A nanobody against a Bdellovibrionota acyl-CoA thioesterase

The starting design was a 113-residue nanobody that sat on helices and loops of the target, an acyl-CoA thioesterase from Bdellovibrionota. All structures and binding outcomes here were computed, and none came from the bench. Numbering runs sequentially along each chain, not by an antibody scheme.

Target: MDKLKSAQKYEYEIQIKENHLDTFGHVNNAVYLQLCEEARWEIITENGFGIQEIQQLGIGPVILEVNIKFQKELKLREKIKISTQCIAIRGKVLEIQHEIMNEKNEICSIALFTIGIFDTKKRKIISPIPLWYKSIGVEIEEY

Starting design: EVQLVESGGGVVQPGGSLRLSCVASRIDISGHYMAWYRQTPGNQRDWLATINEDGDTRYADSVKGRFTVSRDNAKNTVYLQMNSLRPEDTALYYCRDLTYDYWGQGTLVTVSS

Predicted structure:
């Protein structure tokens, strides 16, 4: 049973630039993941669980699985929007969805990330703490 | 309402020691990550030390070897033992519950010759 009560949806805007392109002038598939990561870092840093807090706590988010669909190309100099929202909680991990949209508001890519919280001293995935839920805009059912 | 209340601050000579306490009320901190910070006027709060629920500790390089964080879950309290104090340790010291992101109001430590 999923304990997700609600999740805030975030948007992040970024422009596609020359360093995002491969030698054929297309956005490299790995860059889609980097753009999603940038969007997530903006959110969690703004919400108080950035790299400083991760280093201080010795715990932080790690990607366990990614499913990504490519539907339309991203074009050079285009200002794109990346939405971010937790769509499910599966035990100790969150399923976080990104939608990448072009300037015409067409969905160009949909990515689903499975993200857990890793404790560097224990060397394992741990149960999420309330700070992690707050940082990604998640409200859970009690218990 | 949840409160974290720091105490034990005061005036001490260089080389001296102080023990700060942070007592939590209306929240059980035994399963939480707790931390100490300090702040001088006009500056951001500096992280000093963290203690997790299992008692594992981490320290900022500036205080490692001089400061020791500990906890007494039966008293719902976190401590900061500060030894070999220096004038640059003069600051307002804060307790923080990192798990729920609560802050105390701070206790002043002044180290002066």
């Amino acid at each position: 049973m999923d304990k997700l009560k609600s999740a805030q949806k975030y948007e992040y805007e970024i422009q596609i630039k020359e360093n995002h392109l491969d030698t054929f002038g297309h956005v490299n598939n790995a860059v889609y993941l980097q753009l999603c990561e940038e969007a997530r870092w903006e959110i969690i840093t703004e919400n108080g669980f950035g790299i400083q807090e991760i280093q201080q706590l010795g715990i932080g988010p790690v990607i366990l699985e990614v499913n990504i669909k490519f539907q339309k190309e991203l074009k050079l100099r285009e200002k794109i929007k990346i939405s971010t929202q937790c769509i499910a909680i599966r035990g100790k991990v969150l399923e976080i969805q990104h939608e990448i949209m072009n300037e015409k508001n067409e969905i160009c890519s949909i990515a689903l990330f499975t993200i857990g919280i890793f404790d560097t001293k224990k060397r394992k995935i741990i149960s999420p703490i309330p700070l992690w839920y707050k940082s990604i805009g998640v409200e859970i059912e009690e218990y | 309402e949840v409160q974290l209340v720091e105490s034990g601050g005061g005036v001490v000579q260089p080389g001296g020691s102080l023990r700060l306490s942070c007592v939590a009320s209306r929240i059980d901190i035994s399963g939480h990550y707790m931390a100490w910070y300090r702040q001088t006027p006009g500056n951001q709060r500096d992280w000093l030390a963290t203690i997790n629920e299992d008692g594992d500790t981490r320290y900022a390089d500036s205080v490692k070897g001089r400061f020791t964080v500990s906890r007494d879950n039966a008293k719902n309290t976190v401590y900061l033992q500060m030894n070999s104090l220096r004038p640059e340790d003069t600051a307002l010291y804060y307790c923080r519950d990192l798990t729920y992101d609560y802050w105390g109001q701070g206790t002043l430590v002044t180290v002066s010759s």

The binder's CDR1, CDR2 and framework surrounded the target's Gln55 to Ile59 stretch. CDR2 also reached the target's Lys121 and Lys122, while CDR3 lay along its Pro130, Leu131 and Lys134. Each round altered the best design so far, called the template.

1. D101W replaced the binder's CDR3 Asp101, which formed a salt bridge with the target's Lys134. Computed against the template, the change was strongly negative for binding. No reliable pose emerged, and it was dropped. The bulky indole may have fitted poorly, and it could not pair with the lysine's charge.

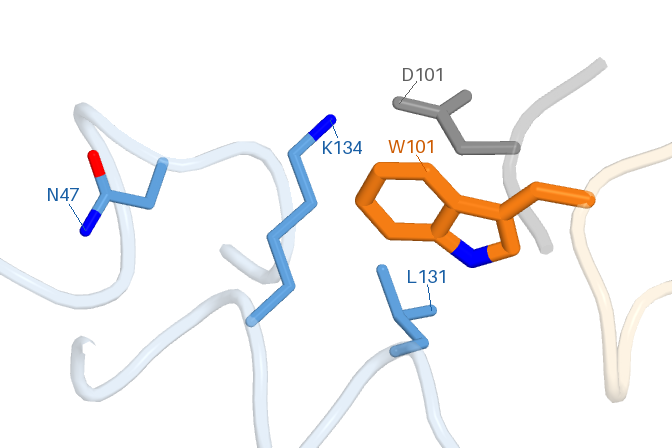
D101W beside target Asn47, Leu131 and Lys134, with the old side chain gray, the new one orange and target residues blue. Throughout, dashed lines are the polar contacts of just the one model drawn; only those that persist from model to model count as bonds in the text.

2. Y33I, T99S and Y100F came together. In CDR1, the binder's Tyr33 packed on the target's Leu57 and Ile59 and hydrogen-bonded to Asp119. In CDR3, Thr99 and Tyr100 touched the target's Pro130, and Thr99 made a backbone hydrogen bond with Leu131. Relative to the template, the predicted interaction was much weaker. The pose was uncertain, no single change could be blamed, and none was kept.

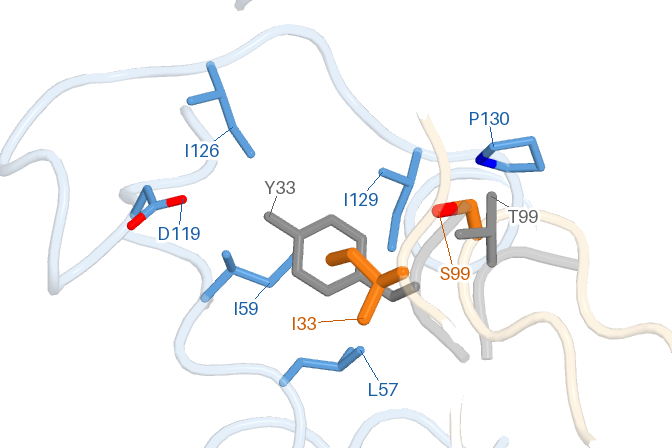
Y33I and T99S with target Leu57, Ile59, Asp119 and Pro130.

3. T50K altered the binder's CDR2 Thr50, which hydrogen-bonded to the backbone of the target's Gln56. The variant was expected to fall far short of the template in binding. It could not be placed with confidence and was discarded. A long, charged side chain probably lacked room so close to the target's backbone.

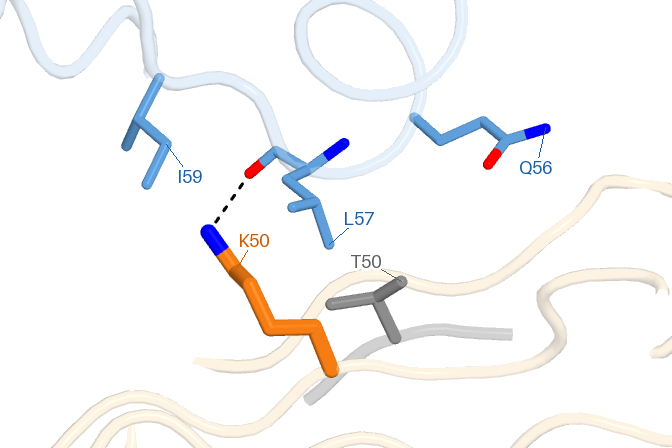
T50K with target Gln56, Leu57 and Ile59.

4. R96I changed the binder's CDR3 Arg96, which only grazed the target's Gly48 and Glu53. It rendered the modelled binder far less sticky, with no dependable pose, and the template stayed. Such light contacts did not explain the loss, though the arginine may have attracted the glutamate or supported CDR3.

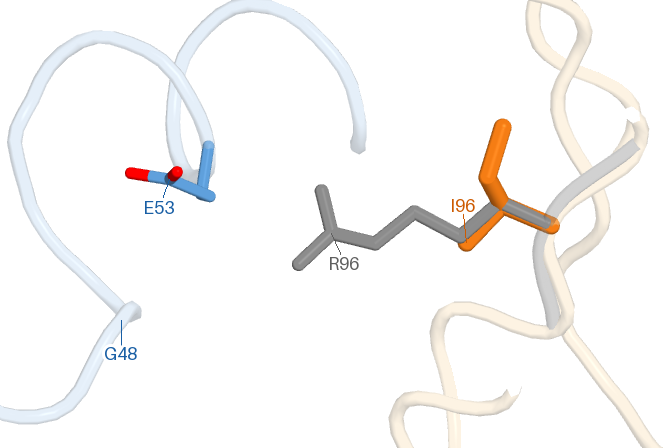
R96I laid onto the earlier design's pose, with target Gly48 and Glu53.

5. R58K shortened the binder's CDR2 Arg58, which hydrogen-bonded to the backbone of the target's Gln55 and rested on Gly58. The predicted verdict was a loss. The pose was unresolved and arginine stayed. Positive charge alone was apparently not enough here.

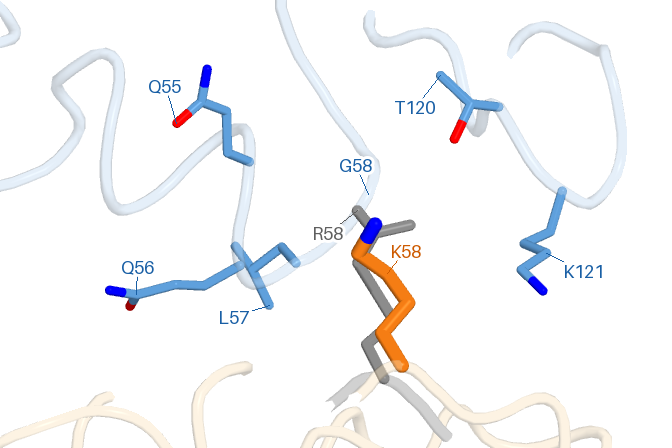
R58K with target Gln55, Gly58 and Lys121.

6. Y33W, T57E and Y100F were combined. The binder's Tyr33 touched the target's Leu57, Ile59 and Asp119, its Tyr100 touched Pro130, and the backbone of its CDR2 Thr57 hydrogen-bonded to Lys121. The complex was predicted to be much looser than the template's. With no trustworthy pose, the cause was unclear, and all three were dropped.

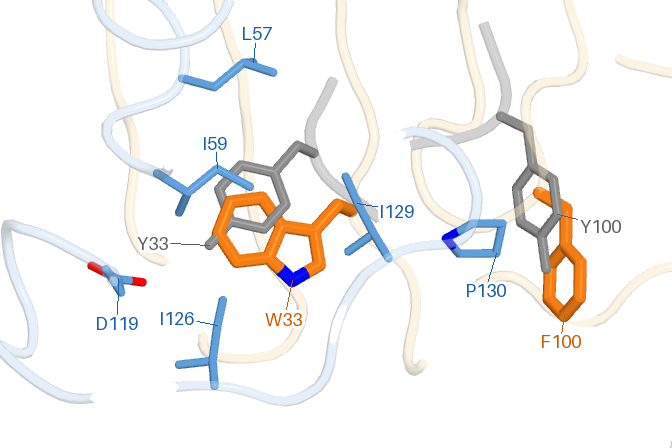
Y33W and Y100F with target Leu57, Ile59, Asp119 and Pro130.

7. L98W enlarged the binder's CDR3 Leu98, which packed on the target's Leu57. The computed outcome was about flat for binding. Tryptophan reached the target's Glu53 and Leu131 as well, and the binder's Thr50 gained contact with Leu57. There was evidently room for a ring, but the extra contact brought no clear benefit, so leucine stayed.

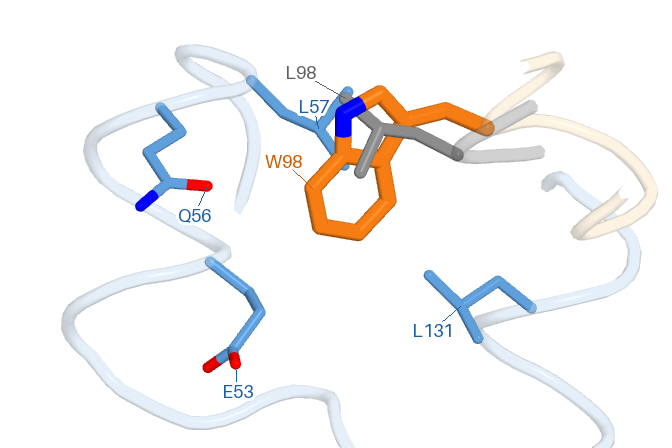
L98W with target Glu53, Gln56, Leu57 and Leu131.

8. Y33H put a smaller ring in place of the binder's Tyr33, which contacted the target's Leu57, Ile59 and Asp119. The predicted interaction became stronger, and this variant became the template. Histidine packed on Leu57 and gave up the Asp119 hydrogen bond, while the binder's Asn52 gained one to the Leu57 backbone. The smaller ring may have let CDR2 settle differently.

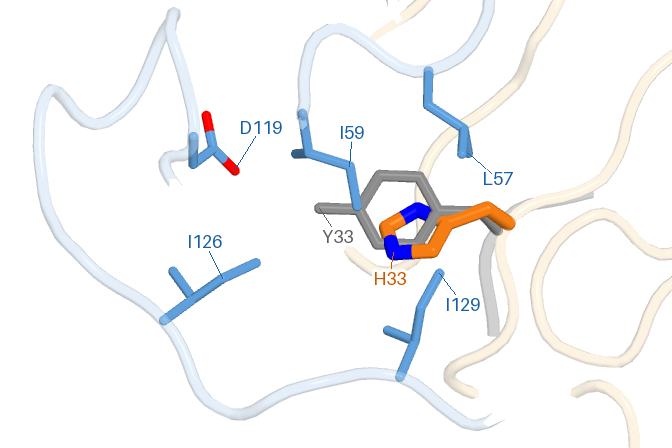
Y33H with target Leu57, Ile59 and Asp119.

9. D54N neutralized the binder's CDR2 Asp54, which formed a salt bridge with the target's Lys122. The variant was expected to bind less well than the template and was not kept. Asparagine only brushed Lys122, and the binder's Asn52 lost its hydrogen bond. Since the two side chains are similar in shape, the charge was probably what mattered.

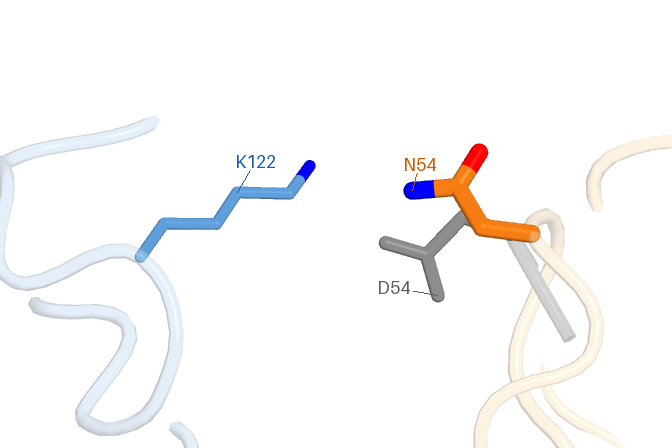
D54N with target Lys122.

10. H33M, E53Y and D56I altered CDR1 and CDR2. The binder's His33 lay on the target's Leu57, its Glu53 formed a salt bridge with Lys122, and its Asp56 lay against Lys121. The trio made the modelled binder much less sticky, gave no credible pose and was dropped. Removing two acids beside the lysines was a plausible cause, though not an isolated one.

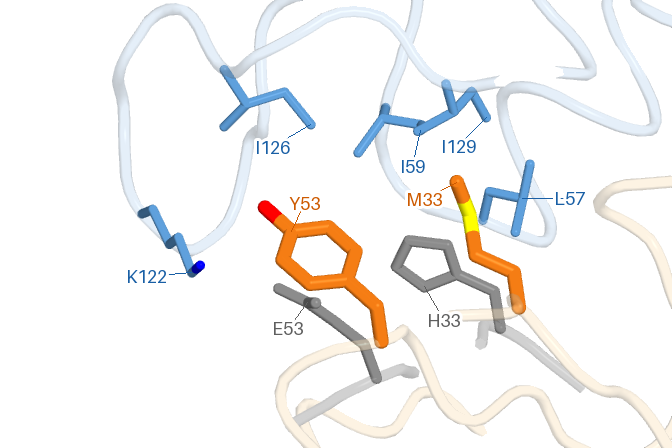
H33M and E53Y with target Leu57, Ile59 and Lys122.

11. L98F replaced the binder's Leu98, which still rested on the target's Leu57. The predicted verdict was a gain, and the change entered the template. Phenylalanine packed on the target's Glu53, Gln56, Leu57 and Leu131. The binder's Tyr37 and Thr50 stopped packing on Gln56, and its Arg96 lost a salt bridge that the previous template made with the target's Glu53. The ring probably filled the space between the two leucines well enough to outweigh those losses.

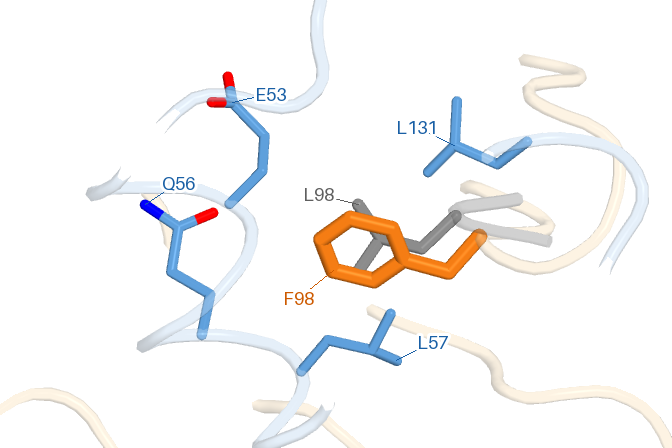
L98F with target Glu53, Gln56, Leu57 and Leu131.

12. H33Y, T99S and Y100W came together. In the template, the binder's His33 touched the target's Leu57 and Ile59, Thr99 touched Ile129 and Pro130 and bonded to the Leu131 backbone, and Tyr100 lay on Pro130. The complex was predicted to be tighter, and all three were carried forward.

The restored Tyr33 packed on Leu57, Ile59 and Ile129. Ser99 kept only the backbone bond, and Trp100 covered Pro130. The binder's Asn52 lost its hydrogen bond, but Thr57 regained the target's Lys121, and Arg58 regained Gln55 and Gly58. The smaller serine may have left Ile129 to the tyrosine, although no one change could take the credit.

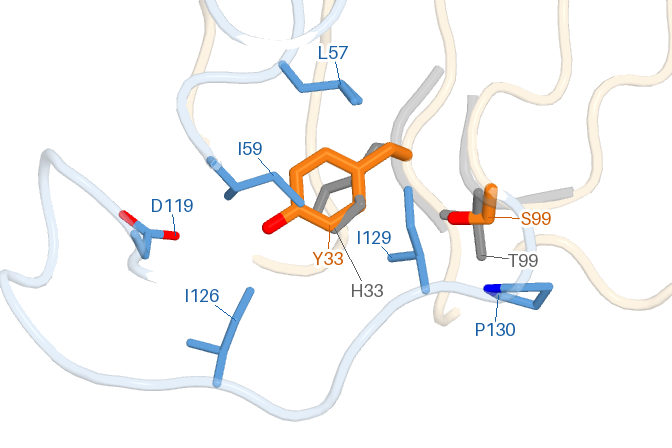
H33Y and T99S with target Leu57, Ile59, Ile129 and Pro130.

13. R58S, F98Y and D101N were combined. The binder's Arg58 met the target's Gln55 and Gly58, Phe98 sat among Glu53, Gln56, Leu57 and Leu131, and Asp101 now packed on Leu131. The computed outcome was strongly negative for binding. No firm pose was found and the template stayed. A hydroxyl near the target's leucines may have been costly, but the other changes could equally have been responsible.

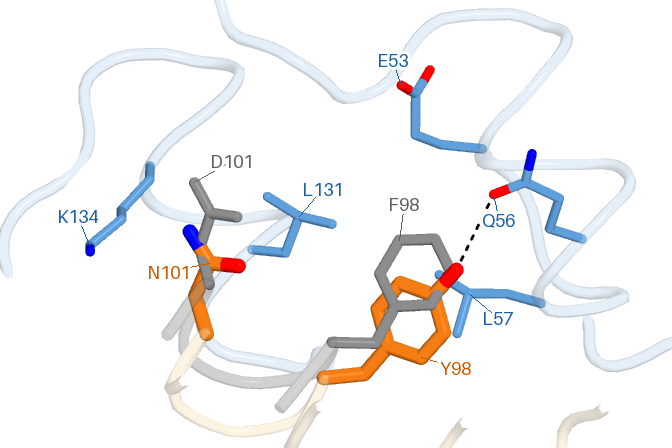
F98Y and D101N with target Leu57, Leu131 and Lys134.

14. T50N, S99Y and D101V replaced the binder's Thr50, which met the target's Gln56 backbone and Leu57, and its Ser99 and Asp101, which both met Leu131. The predicted interaction was far weaker than the template's. The pose was unreliable and the set was dropped. Tyrosine might have crowded the backbone pairing at 99, but it was not tested alone.

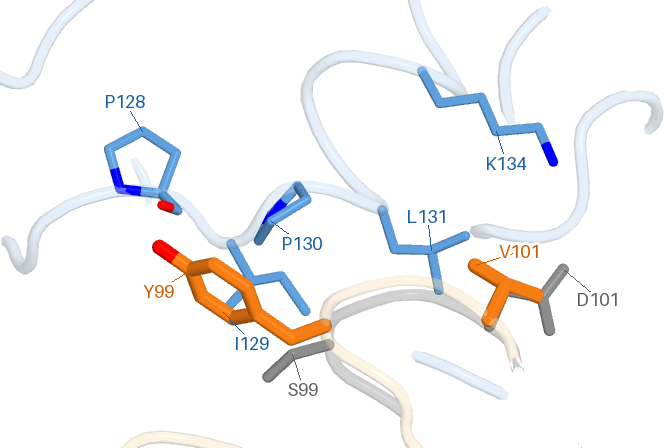
S99Y and D101V laid onto the earlier design's pose, with target Pro130, Leu131 and Lys134.

15. Y33R, R58T and S99T changed all three CDRs. The binder's Tyr33 packed on the target's Leu57, Ile59 and Ile129, Arg58 met Gln55 and Gly58, and Ser99 bonded to Leu131. The variant was expected to bind far less well than the template. It had no convincing pose and was discarded. A charge on that hydrophobic patch was one possible cause among the three changes.

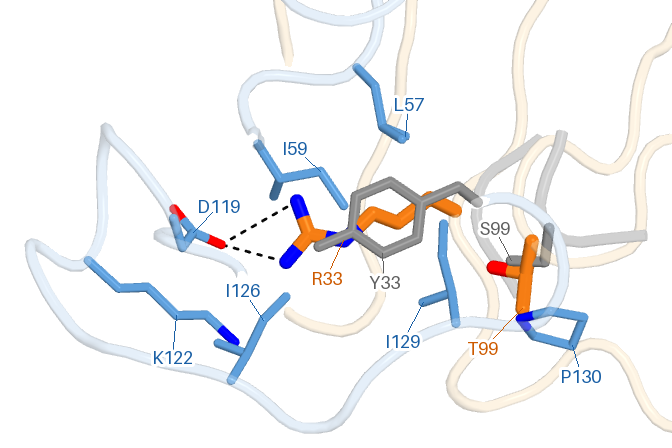
Y33R and S99T with target Leu57, Ile59, Ile129 and Pro130.

16. R58D reversed the charge of the binder's Arg58, the partner of the target's Gln55 and Gly58. It left the modelled binder far less sticky and was not kept. Aspartate only skimmed the target's Lys121, and the binder's Thr57 lost its bond to that lysine. The short carboxylate probably offered too little to replace the arginine's contacts.

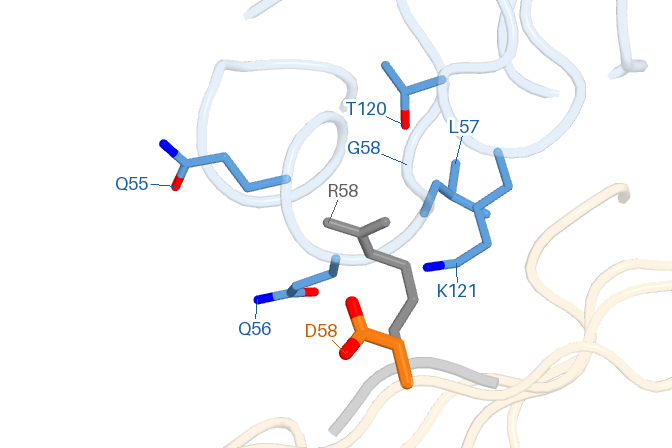
R58D with target Gln55, Gly58 and Lys121.

17. R58I put a branched hydrophobic residue in place of the same Arg58, which lay against the target's Gln55 and Gly58. The predicted verdict was neutral, and arginine stayed. Isoleucine packed on the target's Lys121 instead, and the binder's Ser99 picked up Ile129. New packing apparently offset the lost hydrogen bond.

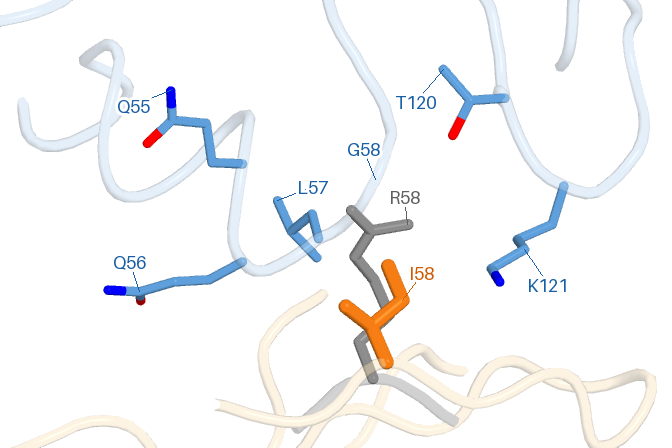
R58I with target Gln55, Gly58 and Lys121.

18. W100Y undid the earlier change at the binder's position 100, where tryptophan covered the target's Pro130. The complex was predicted to be about as tight as the template's, which was retained. Tyrosine packed on Pro130 too, suggesting that either ring served and that tryptophan was not the main source of the round 12 gain.

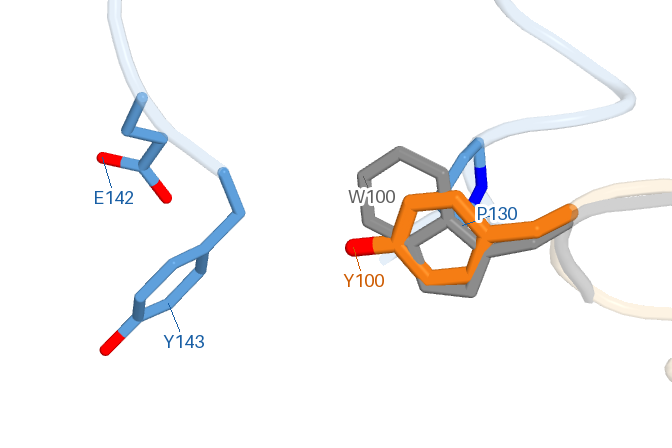
W100Y with target Pro130, Glu142 and Tyr143.

The best design came from round 12 and differed from the start by L98F, T99S and Y100W. It had a confidently modelled interface and was predicted to bind far better than the starting design.

Final design: EVQLVESGGGVVQPGGSLRLSCVASRIDISGHYMAWYRQTPGNQRDWLATINEDGDTRYADSVKGRFTVSRDNAKNTVYLQMNSLRPEDTALYYCRDFSWDYWGQGTLVTVSS

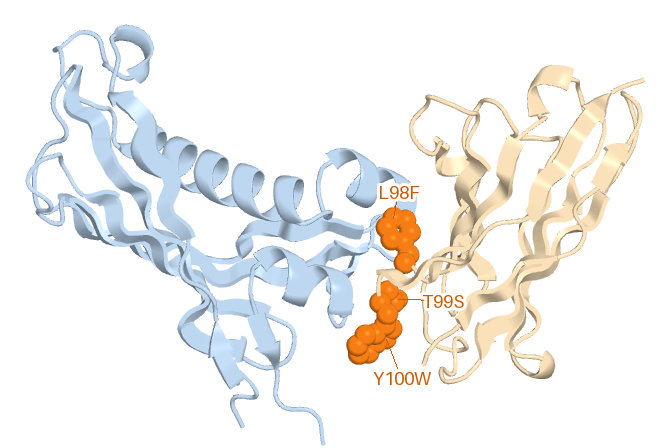
The final complex, with the target pale blue, the binder pale orange and side chains that differ from the start as orange spheres.

The predictions favored rings on the target's hydrophobic surface. At binder position 98, phenylalanine bridged Leu57 and Leu131, whereas tryptophan only matched leucine. Position 33 took tyrosine or histidine against Leu57 and Ile59, depending on its neighbors, and position 100 took tryptophan or tyrosine over Pro130. A small residue at 99 accompanied the backbone bond to Leu131.

Around that patch, the predictions favored the binder's acidic Glu53 and Asp54 facing the target's Lys122, with the Thr57 backbone meeting Lys121. The binder's Tyr37, Trp47 and compact Thr50 held the target's Gln56. Position 58 accepted arginine or isoleucine, but lysine and aspartate there were disfavored. The other single changes to avoid, on these predictions, were lysine at 50, asparagine at 54, isoleucine at 96 and tryptophan at 101.